# A nanobody against a flagellar protein: strands, a loop and the side chains that meet them

The target is a flagellar protein from the Bacteroidota/Chlorobiota group. Its site mixes hydrophobic strand residues with charged side chains and a loop with exposed backbone. A binder has to cover the nonpolar surface while giving the neighboring polar groups partners to replace the water it displaces. All structures and binding effects described here are computed predictions, and none has been measured.

Target sequence: MILVTKIDGQKIVINAEEIETIEIGPNSVISLRSGKKFLVKETYEEITNLVIEYKKKLHHLLPKIEDHQD

Starting nanobody: QVQLQESGGGLVQAGGSLRLSCTASGRLDRIYYMGWFRQAPGKDREFVAAIFWRDNSTDNAGSVKGRFTISRDNAKNTVYLQMNSLKPEDTAVYYCAAGEGRSRGFSRGKYYWGQGTQVTVSS

Here is the predicted structure of the unmutated complex.
Amino acid sequence: MILVTKIDGQKIVINAEEIETIEIGPNSVISLRSGKKFLVKETYEEITNLVIEYKKKLHHLLPKIEDHQD
Amino acid sequence: QVQLQESGGGLVQAGGSLRLSCTASGRLDRIYYMGWFRQAPGKDREFVAAIFWRDNSTDNAGSVKGRFTISRDNAKNTVYLQMNSLKPEDTAVYYCAAGEGRSRGFSRGKYYWGQGTQVTVSS
């Protein structure tokens, strides 16, 4: 889940896994797999960073699998 | 390279309706979306609604959801804003905008703006 700011200032949380495309314009356009589109204040770089940070948090919560067992 | 011409503003009583039009001309092949912003005296310009060029889906500001409908004439380069149930707080200069996509590098595209049309809602 990532937090983005719609162009009207409303904050929404979206499932990062549902993002299909991000169109680059004067405002970013997020297209979801559902067909829903909206304008956001975040740049594509900022959205990408939010997704990366989400994935880092998810990786941290997973049970650790040790590659080198005794 | 894109010119926008608004029309349809005016004076209307609260509860009334107006329909704004915006006709685009020039080089339109890179336009991703068109829409409306508004600016009341002493306030920042704020988003109202947009229609996405590729699939005609729409995005509305929460403040106008259910009252304003953006649409597009398929035969023209014209976008409409149907404003119903108007309130005095809708009083503003309404600007048509077109969002041009970026085709080179990672720099953002730009907005083209119309001259604005005054909407005044009396109580």
């Amino acid at each position: 889940m990532i937090l983005v700011t719609k162009i009207d200032g409303q904050k929404i949380v979206i499932n990062a896994e549902e993002i299909e495309t991000i169109e680059i314009g004067p405002n970013s356009v997020i297209s979801l797999r559902s067909g829903k589109k909206f304008l956001v204040k975040e740049t594509y770089e900022e959205i990408t960073n939010l997704v990366i940070e989400y994935k880092k948090k998810l990786h941290h919560l997973l049970p650790k699998i040790e590659d080198h067992q005794d | 390279q894109v010119q926008l011409q608004e029309s349809g503003g005016g004076l209307v009583q609260a509860g009334g309706s107006l329909r704004l039009s915006c006709t685009a001309s020039g080089r339109l092949d890179r336009i991703y979306y068109m829409g409306w912003f508004r600016q009341a005296p002493g306030k920042d310009r704020e988003f109202v609604a947009a229609i996405f060029w590729r699939d005609n889906s729409t995005d509305n500001a929460g403040s106008v959801k259910g009252r304003f409908t953006i649409s597009r004439d398929n035969a023209k380069n014209t976008v409409y804003l149907q404003m119903n149930s108007l309130k005095p707080e809708d009083t503003a200069v309404y600007y048509c905008a077109a969002g041009e996509g970026r085709s080179r590098g990672f720099s953002r595209g730009k907005y083209y703006w119309g001259q604005g049309t005054q909407v005044t809602v009396s109580s």

Residues are numbered sequentially along each chain, without an antibody numbering scheme. Target residues are labeled as such, and all others belong to the binder. Each trial is compared with the working design, the best one up to that point.

## The edges of the binding loops

Trial 1 combines R30S in CDR1 with R54S in CDR2. R30 has no lasting contact with the target, while R54 sits near the like charge of target K37. The pair is predicted to benefit binding and enters the working design. S30 stays clear, S54 grazes target K37, and D55 loses its salt bridge to that lysine. Relief of charge repulsion is a plausible cause, though neither substitution is tested alone.

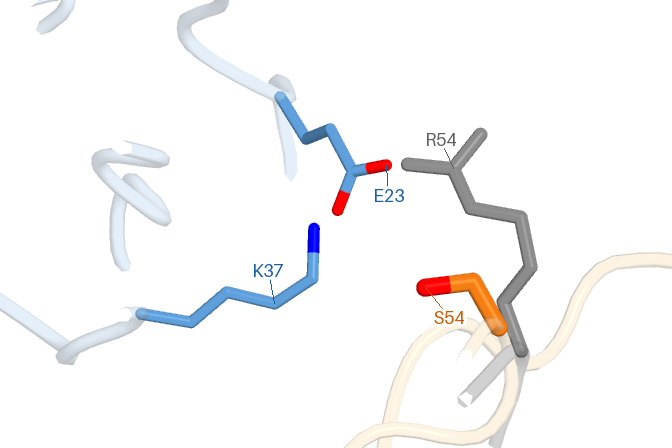
R54S beside target E23 and K37, with the old side chain gray, the new one orange and target residues blue. The close-ups each come from a single predicted structure, whose polar contacts are dashed; the text counts only contacts that most of the models share.

Trial 2 makes K110T in CDR3, where the lysine only brushes target P26. Predicted binding improves, and T110 is kept. The threonine touches the proline just as lightly, so the contacts do not explain the gain.

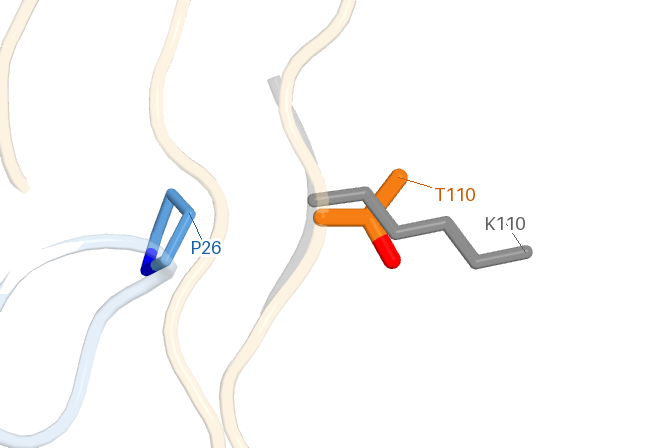
K110T beside target P26.

## The central contacts

Trial 3 pairs Y33F in CDR1 with G101S in CDR3. Y33 rests against target P26, V29 and L39 and hydrogen-bonds to the backbone of target N27, while G101 skims target I24 and G25. There is reason to expect much weaker binding. F33, lacking the hydroxyl, retains only target L39. S101 bonds to the backbone of target I24, but R102 loses its own backbone bond there and R108 leaves target T43. Y32 shifts from target I24 toward target N27 and V29. Either substitution could drive this rearrangement.

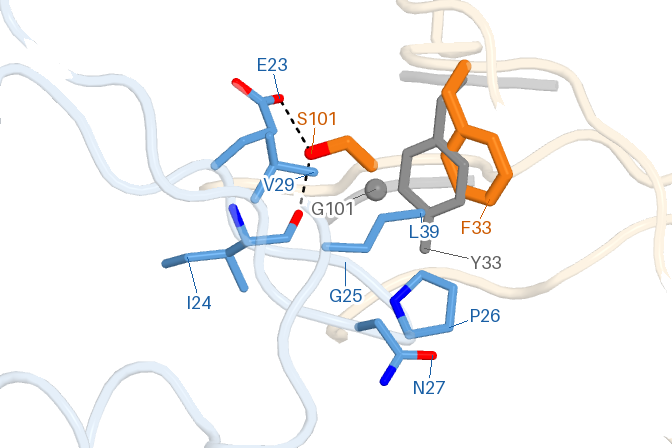
Y33F and G101S with target E23, I24, G25, P26, N27, V29 and L39.

Trial 4 makes D55M in CDR2, replacing an aspartate that lies against target K37. In the model, the variant looks like a far worse binder than the working design. No reliable pose emerges. A long, nonpolar side chain may be a poor neighbor for the lysine's charged end.

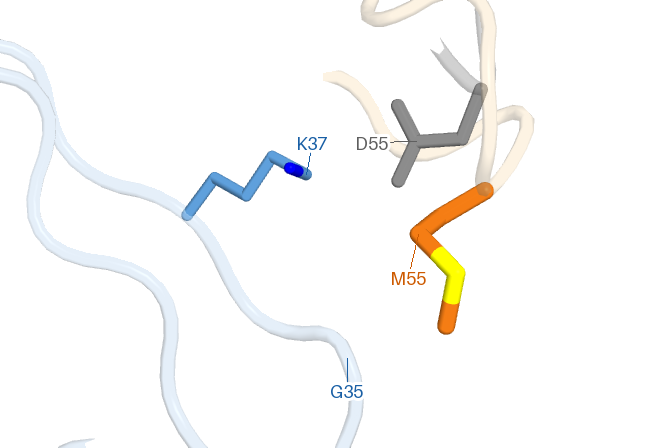
D55M near target G35 and K37.

Trial 5 makes Y111D in CDR3. The tyrosine covers target P26 and hydrogen-bonds to target N27. The substitution is predicted to be very harmful to binding, and the complex cannot be placed with confidence. Aromatic rings stack well on proline, and a short, charged aspartate probably replaces neither that surface nor the tyrosine's reach.

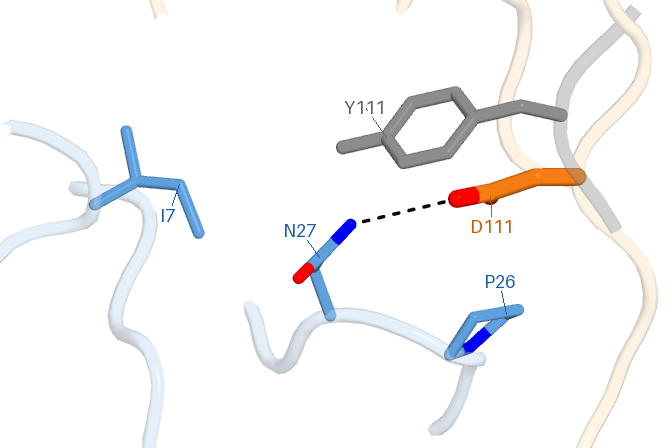
Y111D with target I7, P26 and N27.

Trial 6 makes Y33W, at the tyrosine that spans target P26, V29 and L39 and bonds to the backbone of target N27. Computed binding worsens sharply, with no dependable pose. Tryptophan is bulkier and holds its hydrogen-bond donor elsewhere, so the position seems to need more than just an aromatic ring.

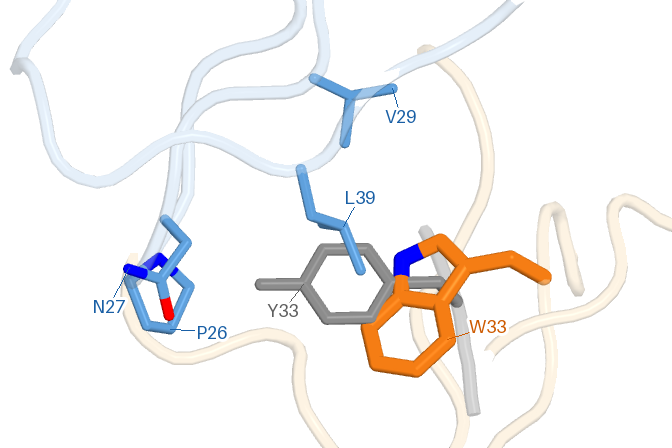
Y33W among target P26, N27, V29 and L39.

## CDR3 along the target loop

Trial 7 makes G101N, where glycine lightly touches target I24 and G25. There is reason to expect this to make binding much weaker. N101 barely reaches target I24, and that residue loses both its backbone bond with R102 and its contact with Y32. Glycine may permit a close approach or backbone shape that other residues cannot, which also fits the serine in trial 3.

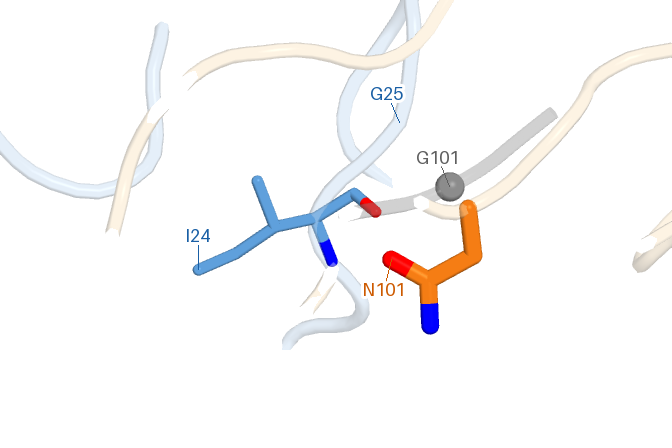
G101N beside target I24 and G25.

Trial 8 makes G99Y, at a CDR3 glycine in slight contact with target P26. The variant looks like a far poorer binder in the prediction and has no trustworthy pose. A large ring probably crowds the target loop or distorts CDR3.

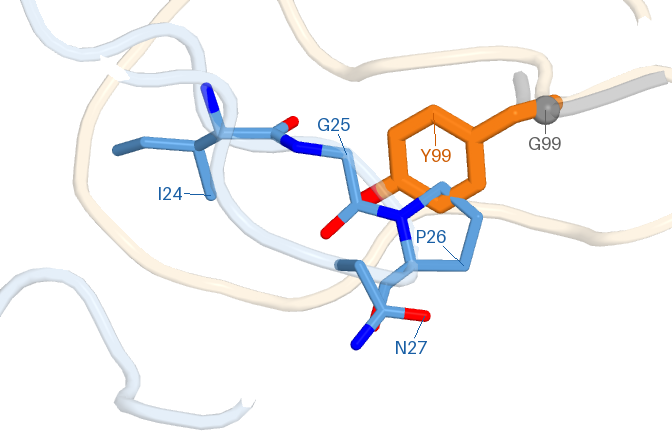
G99Y laid onto the earlier design's pose, with target I24, G25, P26 and N27.

Trial 9 combines S107F and T110S in CDR3, at residues that graze target I24 and P26, respectively. The modelled effect on binding is strongly harmful. F107 finds no stable contact, S110 still grazes the proline, and the backbone bond from R102 to target I24 disappears. The loop may have shifted, but the cause cannot be assigned to either substitution.

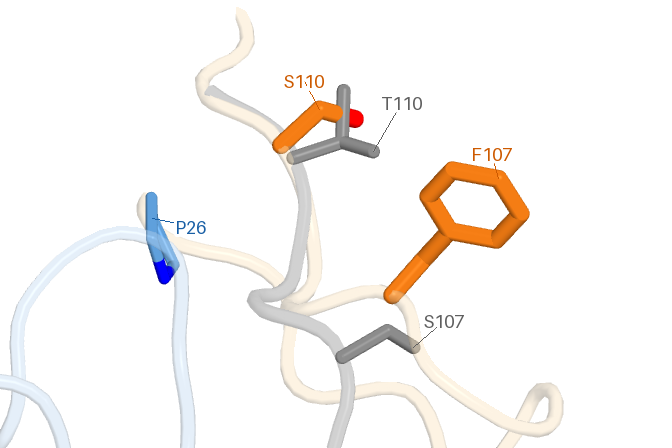
T110S and S107F, with target P26.

Trial 10 pairs G101P with R102G. G101 skims target I24 and G25, and R102 forms a backbone-to-backbone hydrogen bond with target I24. Predicted binding falls steeply. P101 keeps the light contacts, but G102 lacks the bond, while Y32 loses target I24 and Y33 loses target P26. A rigid proline next to a flexible glycine plausibly reshapes this stretch.

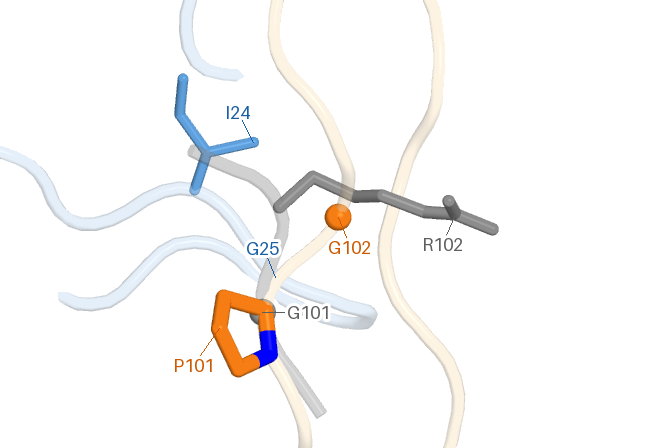
G101P and R102G beside target I24 and G25.

Trial 11 combines Y32F in CDR1 with G109V in CDR3. Y32 lies against target E23 and I24, and G109 bonds backbone to backbone with target G25. Weaker binding is expected. F32 keeps the tyrosine's contacts, whereas V109 exchanges the hydrogen bond for packing against target G25 and P26. Y33 also loses target P26, and R108 loses target T43. The exchange may be unfavorable, though the missing hydroxyl at position 32 could contribute too.

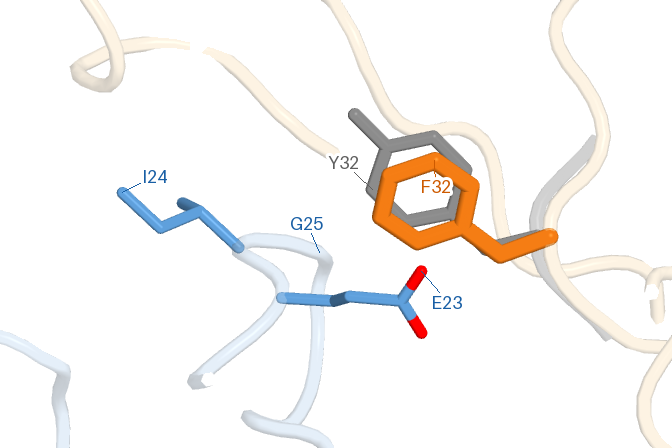
Y32F with target E23, I24 and G25.

## The CDR2 face and the CDR3 backbone

Trial 12 pairs D55N with F106S. D55 rests on target K37, and F106 in CDR3 rests on Y44 of the target's helix. The variant looks like a better binder in the model and becomes the working design. N55 stays against the lysine and adds a hydrogen bond to the backbone of target G35, while S54 now bonds to target K37. S106 makes no steady contact, and R108 leaves target T43. Asparagine can donate a hydrogen bond where aspartate cannot, which may explain the gain, although F106S could share the credit.

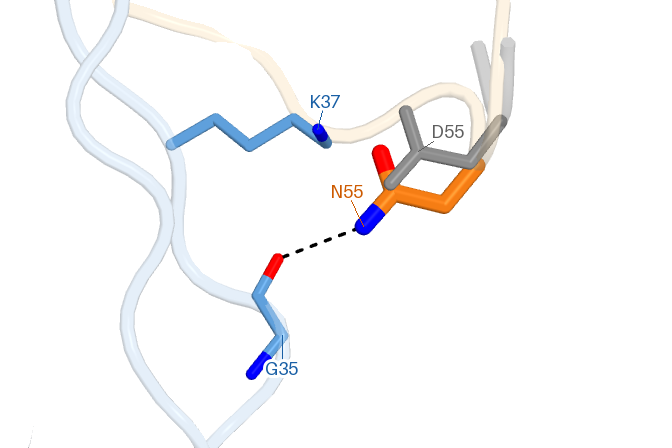
D55N beside target G35 and K37.

Trial 13 combines F52W in CDR2 with the reversion N55D. F52 sits among target V29, K37, F38 and L39, and N55 touches target K37 and bonds to target G35. The pair is predicted to do great harm to binding, leaving no credible pose. Earlier designs accommodate D55, so crowding by tryptophan is the likelier cause, though it is not tested separately.

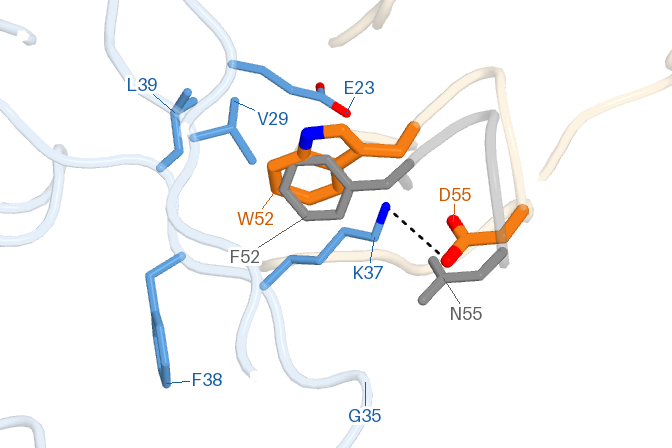
F52W and N55D with target E23, V29, G35, K37, F38 and L39.

Trial 14 makes R102G alone. The arginine now packs against target I24 as well as bonding to its backbone. Modelled binding becomes much worse. G102 keeps the bond but loses the packing, Y33 loses target P26, and G109 loses its bond to target G25. The side chain appears to help hold CDR3 in place, consistent with trial 10.

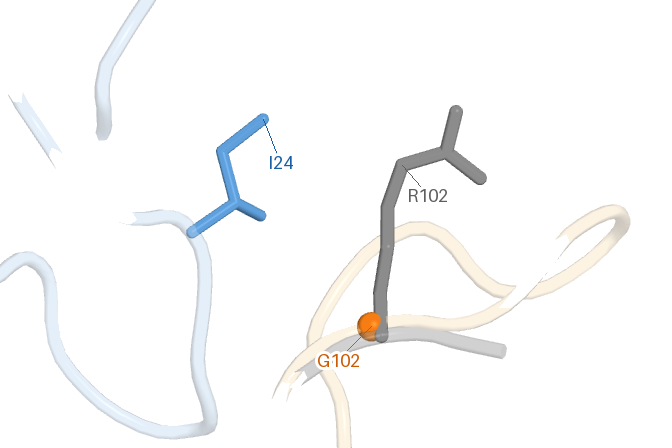
R102G beside target I24.

Trial 15 combines T58I in CDR2 with G109I. T58 just touches target K37, and G109 has its backbone bond to target G25. There is reason to expect far weaker binding, and no convincing pose is found. Isoleucine may be too bulky against the target loop, but the contribution of T58I is unknown.

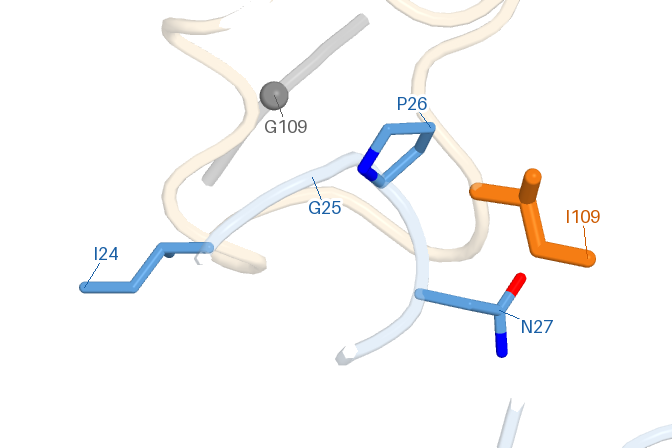
G109I laid onto the earlier design's pose, with target I24, G25, P26 and N27.

## Side chains facing the target's loop and strands

Trial 16 makes G109T alone, again replacing the glycine bonded to target G25. The variant looks like a worse binder than the working design, as computed. T109 packs against target I24, G25 and P26 but loses the hydrogen bond. A branched side chain probably holds the backbones apart, and the added packing does not appear to compensate.

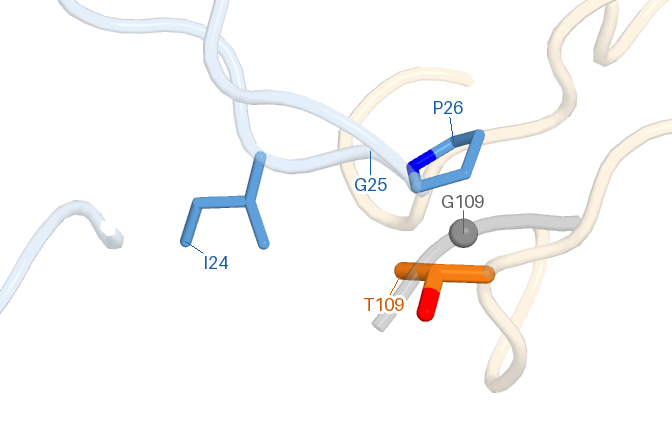
G109T against target I24, G25 and P26.

Trial 17 makes Y32L, where the tyrosine currently contacts target E23, I24 and G25. The substitution is predicted to be beneficial for binding and is carried forward. L32 touches only target E23, so added contact cannot explain the result. A smaller side chain might let the neighboring loops settle more easily.

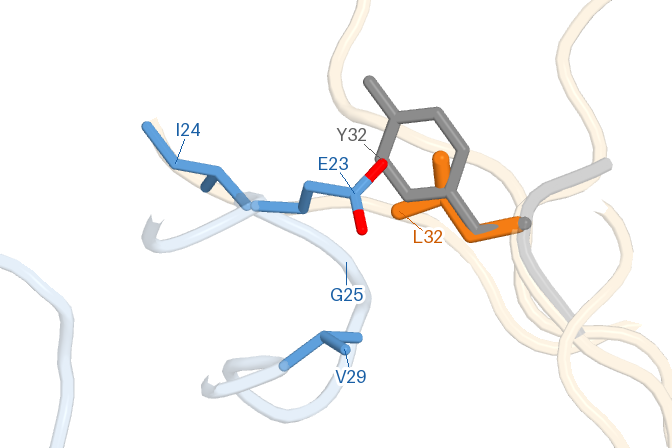
Y32L with target E23, I24, G25 and V29.

Trial 18 pairs S107T with G109V. S107 brushes target I24 and Y44, and G109 bonds to target G25. Predicted binding holds about level, and the working design is unchanged. T107 has no lasting contact, and V109 again trades the backbone bond for packing on target G25 and P26. S57 in CDR2 newly packs on target K37 and bonds to its backbone, which may offset that loss.

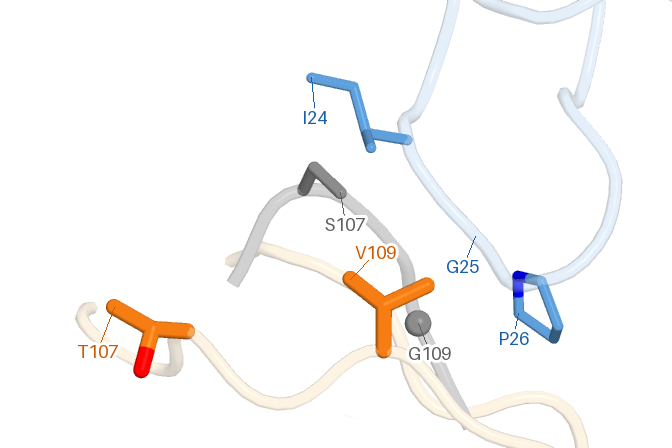
G109V and S107T, with target I24, G25 and P26.

Trial 19 makes D59P in CDR2. The aspartate forms a salt bridge with target K6, lies against target F38 and hydrogen-bonds to the backbone of target L39. Binding is expected to be much weaker. P59 keeps none of these contacts, and framework F47 loses target L39. Proline has neither a charge nor a backbone NH, and it may also distort the binder's strand.

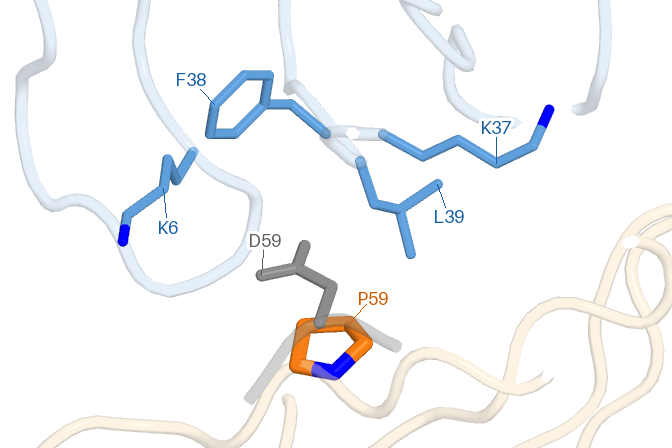
D59P with target K6, K37, F38 and L39.

## What this target wants

The best design comes from trial 17 and carries R30S, Y32L, R54S, D55N, F106S and K110T. It is predicted to bind far better than the starting nanobody, with a confidently modelled interface.

Final nanobody: QVQLQESGGGLVQAGGSLRLSCTASGRLDSILYMGWFRQAPGKDREFVAAIFWSNNSTDNAGSVKGRFTISRDNAKNTVYLQMNSLKPEDTAVYYCAAGEGRSRGSSRGTYYWGQGTQVTVSS

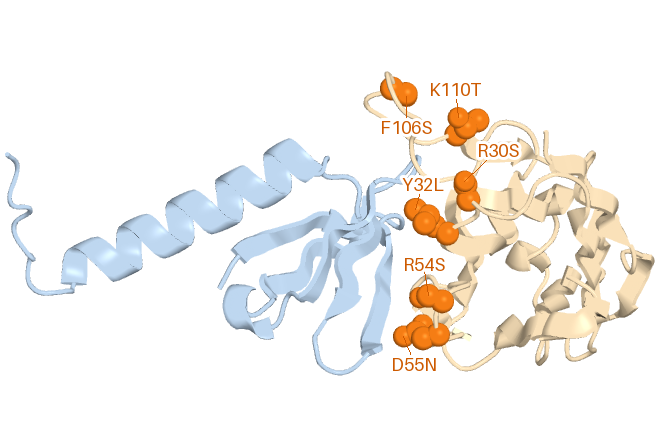
The final complex, with the target pale blue, the binder pale orange and side chains that differ from the start as orange spheres.

On the target's strands, the predictions favor keeping Y33 and F52 over target V29 and L39, with the tyrosine also bonding to the backbone of target N27. They favor an aspartate at 59, which links target K6, F38 and L39. Near target G35 and K37, the preferred designs have small, neutral hydrogen-bonding residues, S54 and N55. Framework F37 and F47 cover target I7, and A61 and G62 meet target D8, though these positions are untested.

Along target I24 to N27, the predictions favor close backbone contact, with glycines at 99, 101 and 109, arginine at 102 and tyrosine at 111. Valine at 109 breaks even in one combination but brings no gain. At the margins, leucine is preferred to tyrosine at 32 and threonine to lysine at 110, and the contacts with target T43 and Y44 appear dispensable.

The predictions argue against tryptophan at 33 and probably at 52, methionine at 55, proline at 59, aspartate at 111, and larger residues in place of those CDR3 glycines. They also suggest keeping positive charge away from target K37.